# Recognition of a plant acetyltransferase by a minibinder

The target was the N-acetyltransferase domain of GCN5-related N-acetyltransferase 9 from Arabidopsis thaliana. Its binding site spanned several strands and their adjoining loops, combining exposed hydrophobic side chains with a polar, largely acidic surface.

Target sequence: SALLEATGSEPLSLEQEYEMQLSWTQDPNKRTFIVLDKDFVKGDLAHGQPHVEAMTGDVNIYMNDVDDPKVAEVEIMIAEPRSRGKGLGKESVLIMMAYGVKNLEIHKFTAKIGESNTASLSLFRKLGFEESSYSGIFKEVTLEYPVT

Starting sequence of the 80-residue minibinder: MSHAEFIRRLEAALARVGFRVFPLALEPDEITVRLQNADGFGQEGHFDYSPDLTDAEADDQIEEAARHMQRAGARDRRRR

Computed backbone of the complex, before any changes:
């Protein structure tokens, strides 16, 4: 898969009709990748230029752990109905995790998912995330994937 | 501890992290609230309750909720 660098803006490529593009931000503790459906891209893919009409989702990592800056929380949203159910969620998360390990030296990923969100729970469990805790107050599961 | 006392303690803790408390249900065994900040972001919280709830049991749940909402609020701001 292709890797998108912040200054170079090269698209990250999924295996088929989708592409991930790093969205530049001033927040050093956040990385956002915009997932593009190539079927809806108008014109050439431009470095740093948003293709709003082709956006089908995003994948985010947040380095928000106060005790360990190399722990990252992952969040994914595939909002476009025509893009759901194609395995895009799993592939996008894997690409983002590979980026985090290689470029940010992340050694553990977490995901916080509402217990009724069975699609997200299934996605992350199939990726190998395992439950580390549960909040009865917020009905929320925390899943973890230790890289090292 | 009464429902009212639990709510007052929860309000004090959540105010410190920028959230208001809106009670939704006050039941003999559960307190359900909406926790919401000035930006409109919020979540529903479900607290175990009984009339015999100790201060320590209440504070454990309340501090967990405050830490959770502080982190969730910060994440929400980063998405904006």
């Amino acid at each position: 898969s292709a890797l998108l660098e912040a200054t170079g803006s090269e698209p990250l490529s999924l295996e088929q009709e989708y592409e991930m593009q790093l969205s530049w931000t001033q927040d050093p503790n956040k990385r956002t990748f915009i997932v593009l459906d190539k079927d809806f891209v108008k014109g050439d893919l431009a470095h740093g230029q948003p293709h709003v009409e082709a956006m089908t989702g995003d994948v985010n990592i947040y380095m928000n752990d106060v005790d360990d800056p190399k722990v990252a929380e992952v969040e994914i949203m595939i909002a476009e109905p025509r893009s759901r159910g194609k395995g895009l969620g799993k592939e996008s998360v894997l690409i983002m995790m590979a980026y985090g390990v290689k470029n940010l030296e992340i050694h553990k990923f977490t995901a916080k998912i509402g217990e009724s969100n069975t699609a997200s729970l299934s996605l992350f469990r199939k990726l190998g995330f395992e439950e580390s805790s549960y909040s009865g107050i917020f009905k929320e599961v925390t899943l973890e994937y230790p890289v090292t | 501890m009464s429902h009212a006392e639990f709510i007052r303690r929860l309000e004090a803790a959540l105010a410190r992290v920028g959230f208001r408390v809106f009670p939704l249900a006050l039941e003999p065994d559960e307190i359900t609230v909406r926790l919401q900040n000035a930006d409109g972001f919020g979540q529903e919280g479900h607290f175990d309750y009984s009339p015999d709830l100790t201060d320590a049991e209440a504070d454990d749940q309340i501090e967990e909720a405050a830490r959770h909402m502080q982190r969730a609020g910060a994440r929400d701001r980063r998405r904006r």

Nothing here was measured; every structure and every effect on binding was predicted.

In the starting model, target Ile137 and Phe138 projected from a loop and lay against the binder's strands 2 and 3 and helix 2. The far end of that helix presented arginines to target Asp27, Tyr62, Glu73 and Glu75. Each variant was made from, and compared with, the best design up to that point, called the parent.

## Strand 3 and the target's hydrophobic loop

The mutation G45A added a methyl group to binder Gly45, which only grazed target Ile137 and Phe138. Predicted affinity was essentially unchanged, and the parent was retained. Ala45 did rest against Phe138, so there seemed to be room for a methyl group but little to gain from it.

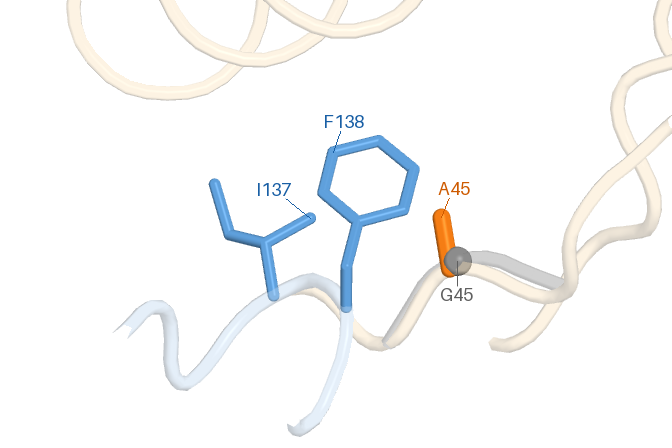
G45A beside target Ile137 and Phe138, with the old residue in gray, the new side chain in orange and target residues in blue. The close-ups each come from a single predicted structure, whose polar contacts are dashed; a bond that most other predictions lack is treated as absent in the text.

Binder Phe47 lay against target Ile137, and F47I exchanged its ring for a smaller, branched side chain. The variant scored below the parent and was dropped. Ile47 still touched Ile137, but binder Gln61 and Glu64 no longer did, and contacts with target Glu75 also shifted. The ring may have helped seat Ile137 between the binder's strand and helix.

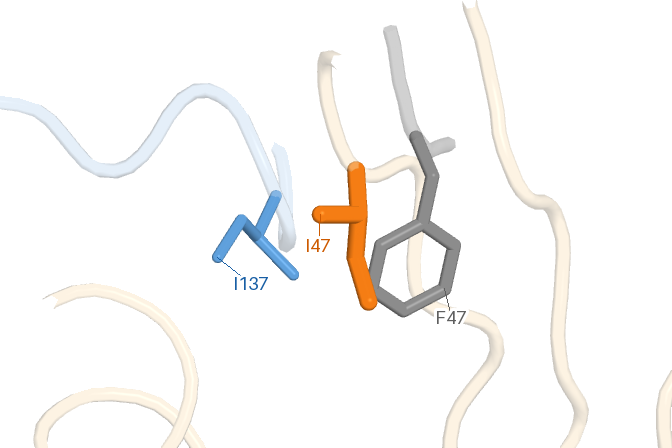
F47I with target Ile137.

H46N shortened binder His46, which shared a backbone hydrogen bond with target Ile137 and leaned on target Lys139. The predicted effect was negative, so histidine stayed. Asn46 kept the backbone bond but lost Lys139. Elsewhere, binder His68 and Arg71 gained polar contacts, while binder Gln43 and Glu64 lost their packing against the hydrophobic loop and binder Arg75 lost its salt bridge to target Glu73. These scattered losses may have outweighed the gains.

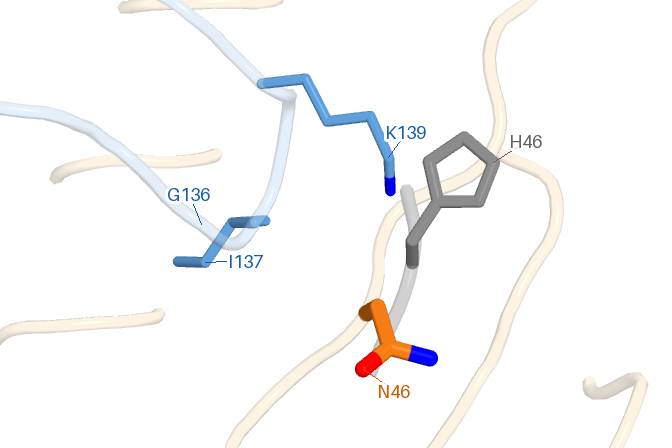
H46N with target Gly136, Ile137 and Lys139.

## The end of helix 2 and the strand contacts

Near the end of helix 2, binder Arg78 formed a salt bridge with target Asp27, touched target Tyr62 and made a backbone hydrogen bond to target Lys30. Its replacement by tyrosine, R78Y, was disfavored by the calculation and was not kept. Tyr78 packed against all three residues, preserved the backbone bond and hydrogen-bonded to Asp27. Other contacts rearranged, with binder Gln43 leaving target Phe138. Perhaps the rigid ring fitted only at some cost to the rest of the interface.

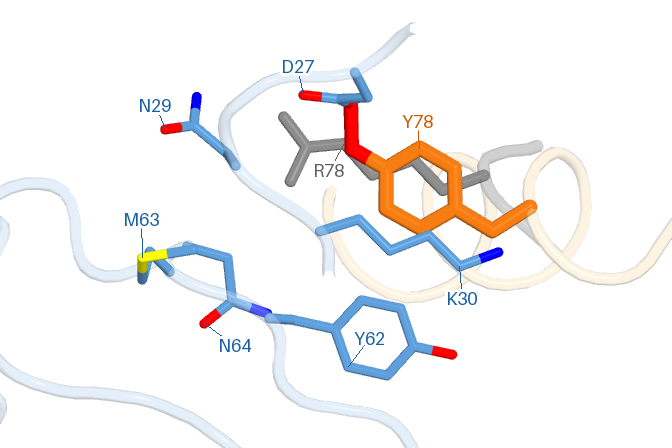
R78Y among target Asp27, Asn29, Lys30 and Tyr62.

Back on strand 3, F47K put lysine in place of the binder ring that contacted target Ile137. Predicted affinity fell sharply, and the variant was discarded. The complex could not be modelled reliably, so no new contacts could be assigned. A likely cause was the cost of burying a charge against a hydrophobic side chain, possibly along with disruption of the binder's own core.

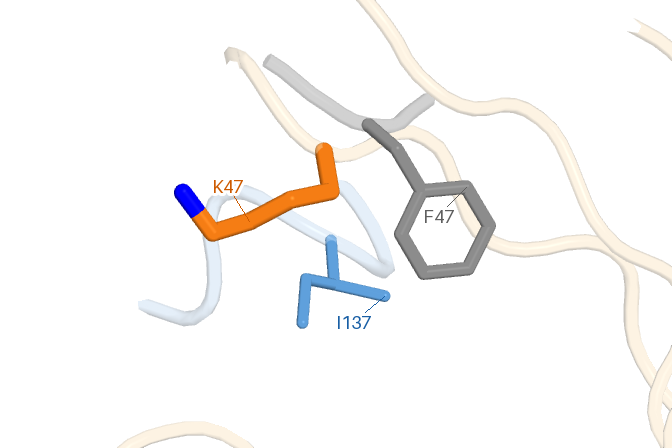
The site of F47K, with target Ile137.

R78L placed leucine where binder Arg78 met target Asp27, Lys30 and Tyr62. The mutation was predicted to strengthen binding, and this variant became the parent. Leu78 gave up the salt bridge but kept the backbone bond and nestled against target Asp27, Asn29, Lys30 and Tyr62. Even polar residues offer nonpolar surface along their carbon chains, and a compact aliphatic group apparently suited this one better than arginine or tyrosine did.

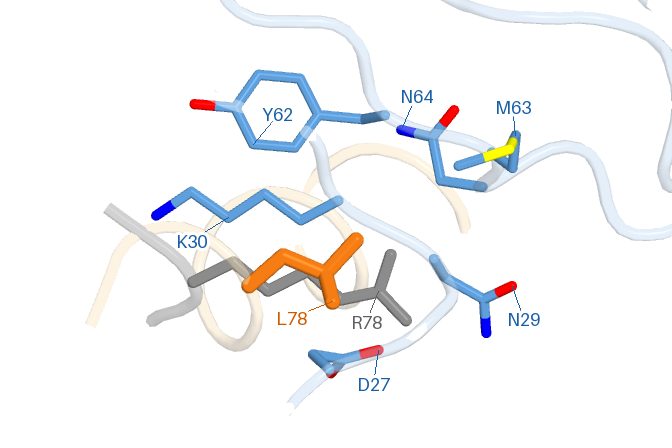
R78L among target Asp27, Asn29, Lys30 and Tyr62.

H46N was then made in the Leu78 parent, again removing the binder histidine that touched target Lys139 and paired with the backbone of target Ile137. This time the variant scored above its parent and was carried forward. Asn46 retained only the backbone bond, as before, but the other interface contacts now held. That might account for the absence of the earlier penalty, although the contacts did not explain the gain itself.

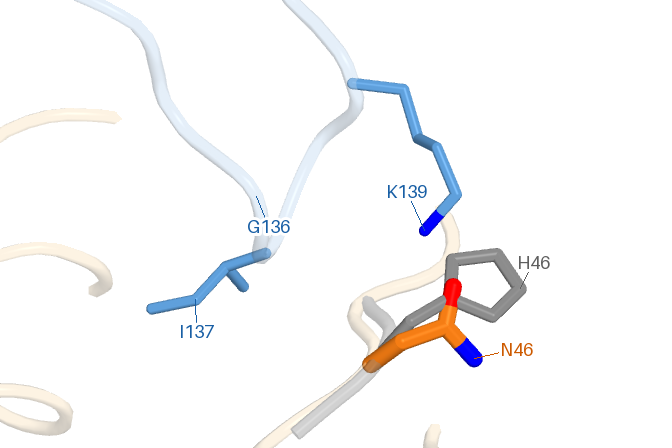
H46N with target Gly136, Ile137 and Lys139.

## Helix 2 beside target Tyr62 and Asn64

Binder Arg75 rested on target Tyr62 and Glu73 and formed a salt bridge with the latter. With R75H, the design scored about level with the parent, which remained in place. His75 kept both packing contacts and traded the salt bridge for a hydrogen bond to target Asn64. Binder Arg71 took over the pairing with Glu73, which may have offset both that loss and the release of target Asp67 and Val66 by binder Arg67 and Gln70.

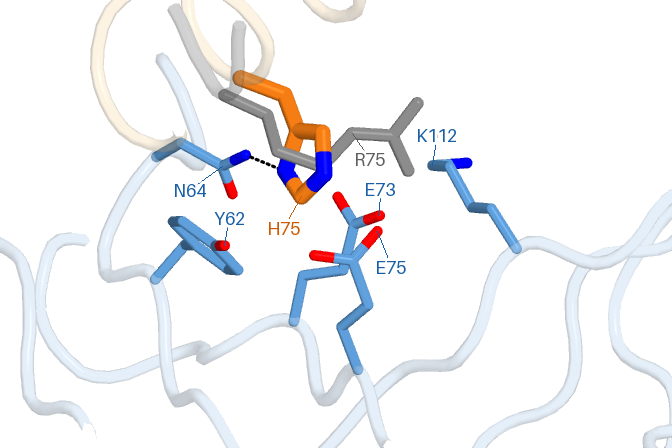
R75H with target Tyr62, Asn64, Glu73, Glu75 and Lys112.

A74R lengthened the neighboring binder residue, Ala74, which scarcely reached target Asn64. Predicted affinity rose, and Arg74 joined Asn46 and Leu78 in the parent. The arginine lay along target Asn64 and Val66 and hydrogen-bonded to the backbone of target Asp65. Its length probably let it engage a loop that was largely beyond the reach of alanine.

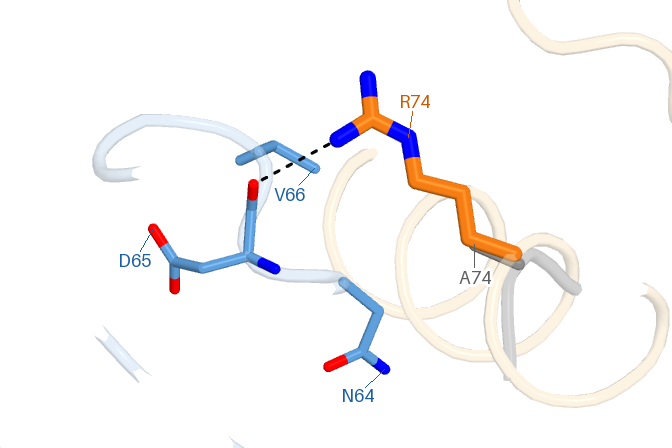
A74R beside target Asn64, Asp65 and Val66.

R74K kept the positive charge while altering the binder side chain that contacted target Asn64, Asp65 and Val66. The predicted effect was neutral, and arginine was retained. Lys74 instead touched target Asn29 and Asn64 and bonded to the backbone of target Met63, while binder Arg67 picked up Val66. Either long donor seemed able to find a backbone partner here.

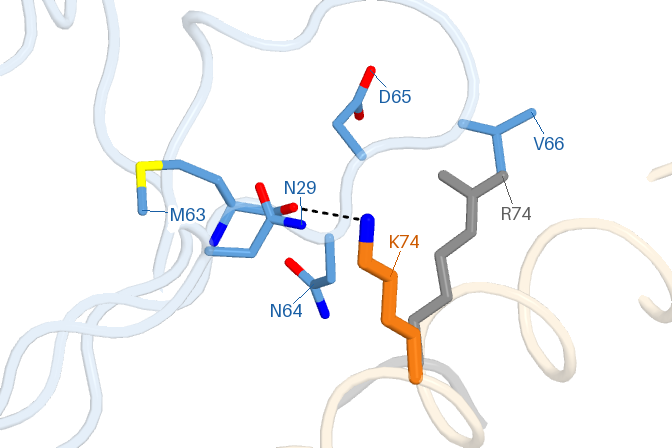
R74K with target Asn29, Met63, Asn64, Asp65 and Val66.

R74S substituted a short hydroxyl side chain for the same binder arginine lying along the target's Asn64 to Val66 loop. This mutation was predicted to weaken binding and was set aside. Ser74 only brushed Asn64, and binder Arg67, Gln70 and Arg71 also lost contacts with the loop. Together with the alanine and lysine results, this suggested that polarity was of little use without reach.

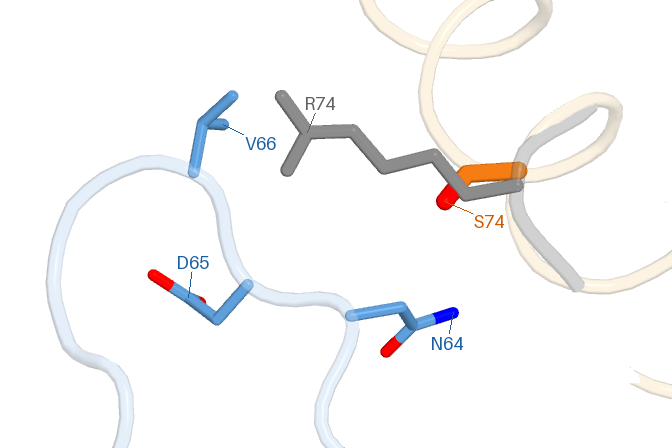
R74S beside target Asn64, Asp65 and Val66.

## The backbone pairing and the last turns of helix 2

N46H restored histidine at binder Asn46, whose contact was the backbone bond to target Ile137. The calculation disfavored the reversion, and asparagine stayed. His46 kept that bond and regained target Lys139, and binder Arg77 formed a salt bridge with target Asp27, but binder Leu78 lost its packing against target Lys30. Asparagine was thus preferred in both comparisons that included Leu78, hinting that the two positions were coupled through the way the binder sat on the target.

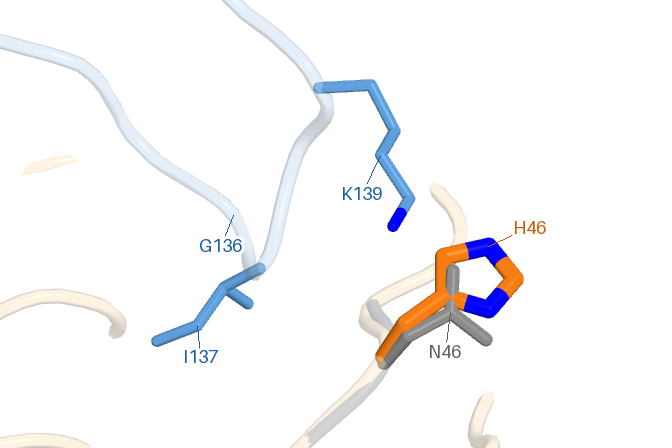
N46H with target Gly136, Ile137 and Lys139.

R75M removed the charge from binder Arg75, which touched target Tyr62 and paired with target Glu73. Predicted affinity hardly moved, leaving the parent unchanged. Met75 spread across target Tyr62, Asn64, Glu73 and Glu75, and binder Arg71 again supplied a salt bridge to Glu73, while binder Gln43, Arg67 and Gln70 lost contacts. As with histidine, the charge appeared dispensable when packing persisted and a neighbor could compensate.

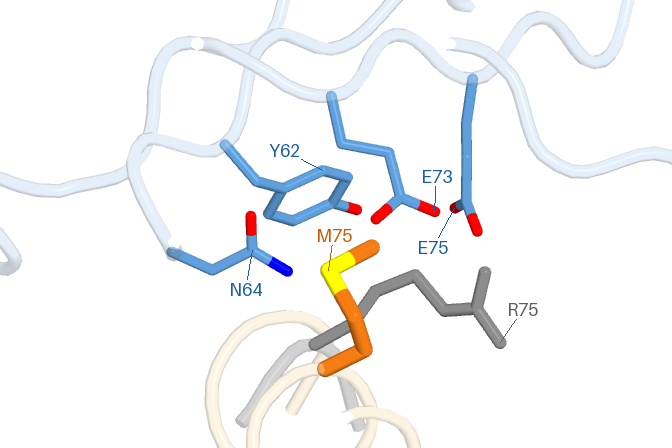
R75M with target Tyr62, Asn64, Glu73 and Glu75.

L78Q introduced an amide where binder Leu78 sat among target Asp27, Asn29, Lys30 and Tyr62. The variant scored below the parent and was not adopted. Gln78 hydrogen-bonded to Asp27 and the Asn29 backbone and kept the backbone bond to Lys30, but it packed only against Tyr62. Binder Arg71 changed partners, and binder Arg74 lost its bond to target Asp65. The new hydrogen bonds, which had to compete with water, probably did not repay the lost packing.

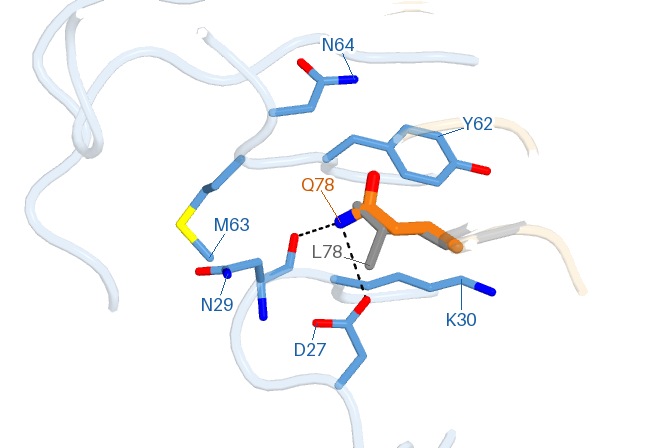
L78Q among target Asp27, Asn29, Lys30 and Tyr62.

## The interface as a whole

The best design carried H46N, A74R and R78L. It scored far above the starting design, and its interface was predicted with confidence.

Final sequence: MSHAEFIRRLEAALARVGFRVFPLALEPDEITVRLQNADGFGQEGNFDYSPDLTDAEADDQIEEAARHMQRAGRRDRLRR

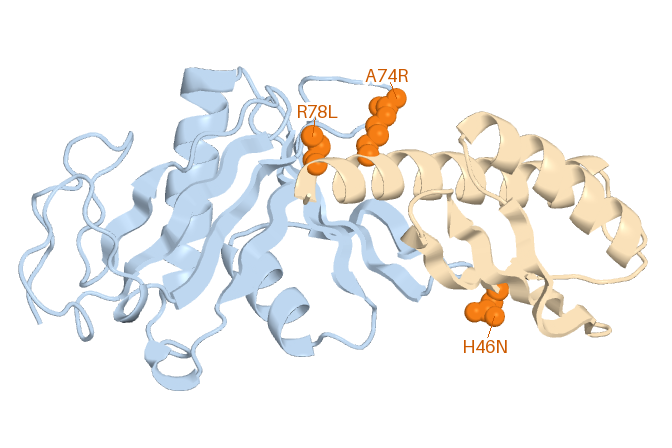
The final complex, with the target in pale blue, the binder in pale orange and the side chains changed by H46N, A74R and R78L as orange spheres.

The predictions favored a binder that enclosed the target's hydrophobic loop. Binder Leu35, Gln43, Ala65, His68 and Met69 surrounded target Phe138, while binder Phe47, Gln61 and Glu64 held target Ile137. Of these, only position 47 was varied, and its aromatic ring was preferred to isoleucine and strongly preferred to lysine. Binder position 46 supplied backbone pairing, with asparagine favored over histidine only once Leu78 was present.

Along binder helix 2, the predictions favored a long, basic hydrogen-bond donor at position 74, either arginine or lysine, and a compact hydrophobic leucine at position 78. Position 75 tolerated arginine, histidine or methionine, all of which covered target Tyr62 and Glu73. The choices to avoid in the binder, according to the calculation, were a short side chain at 74, a polar or bulky aromatic one at 78 and, above all, a charged lysine at 47 against target Ile137.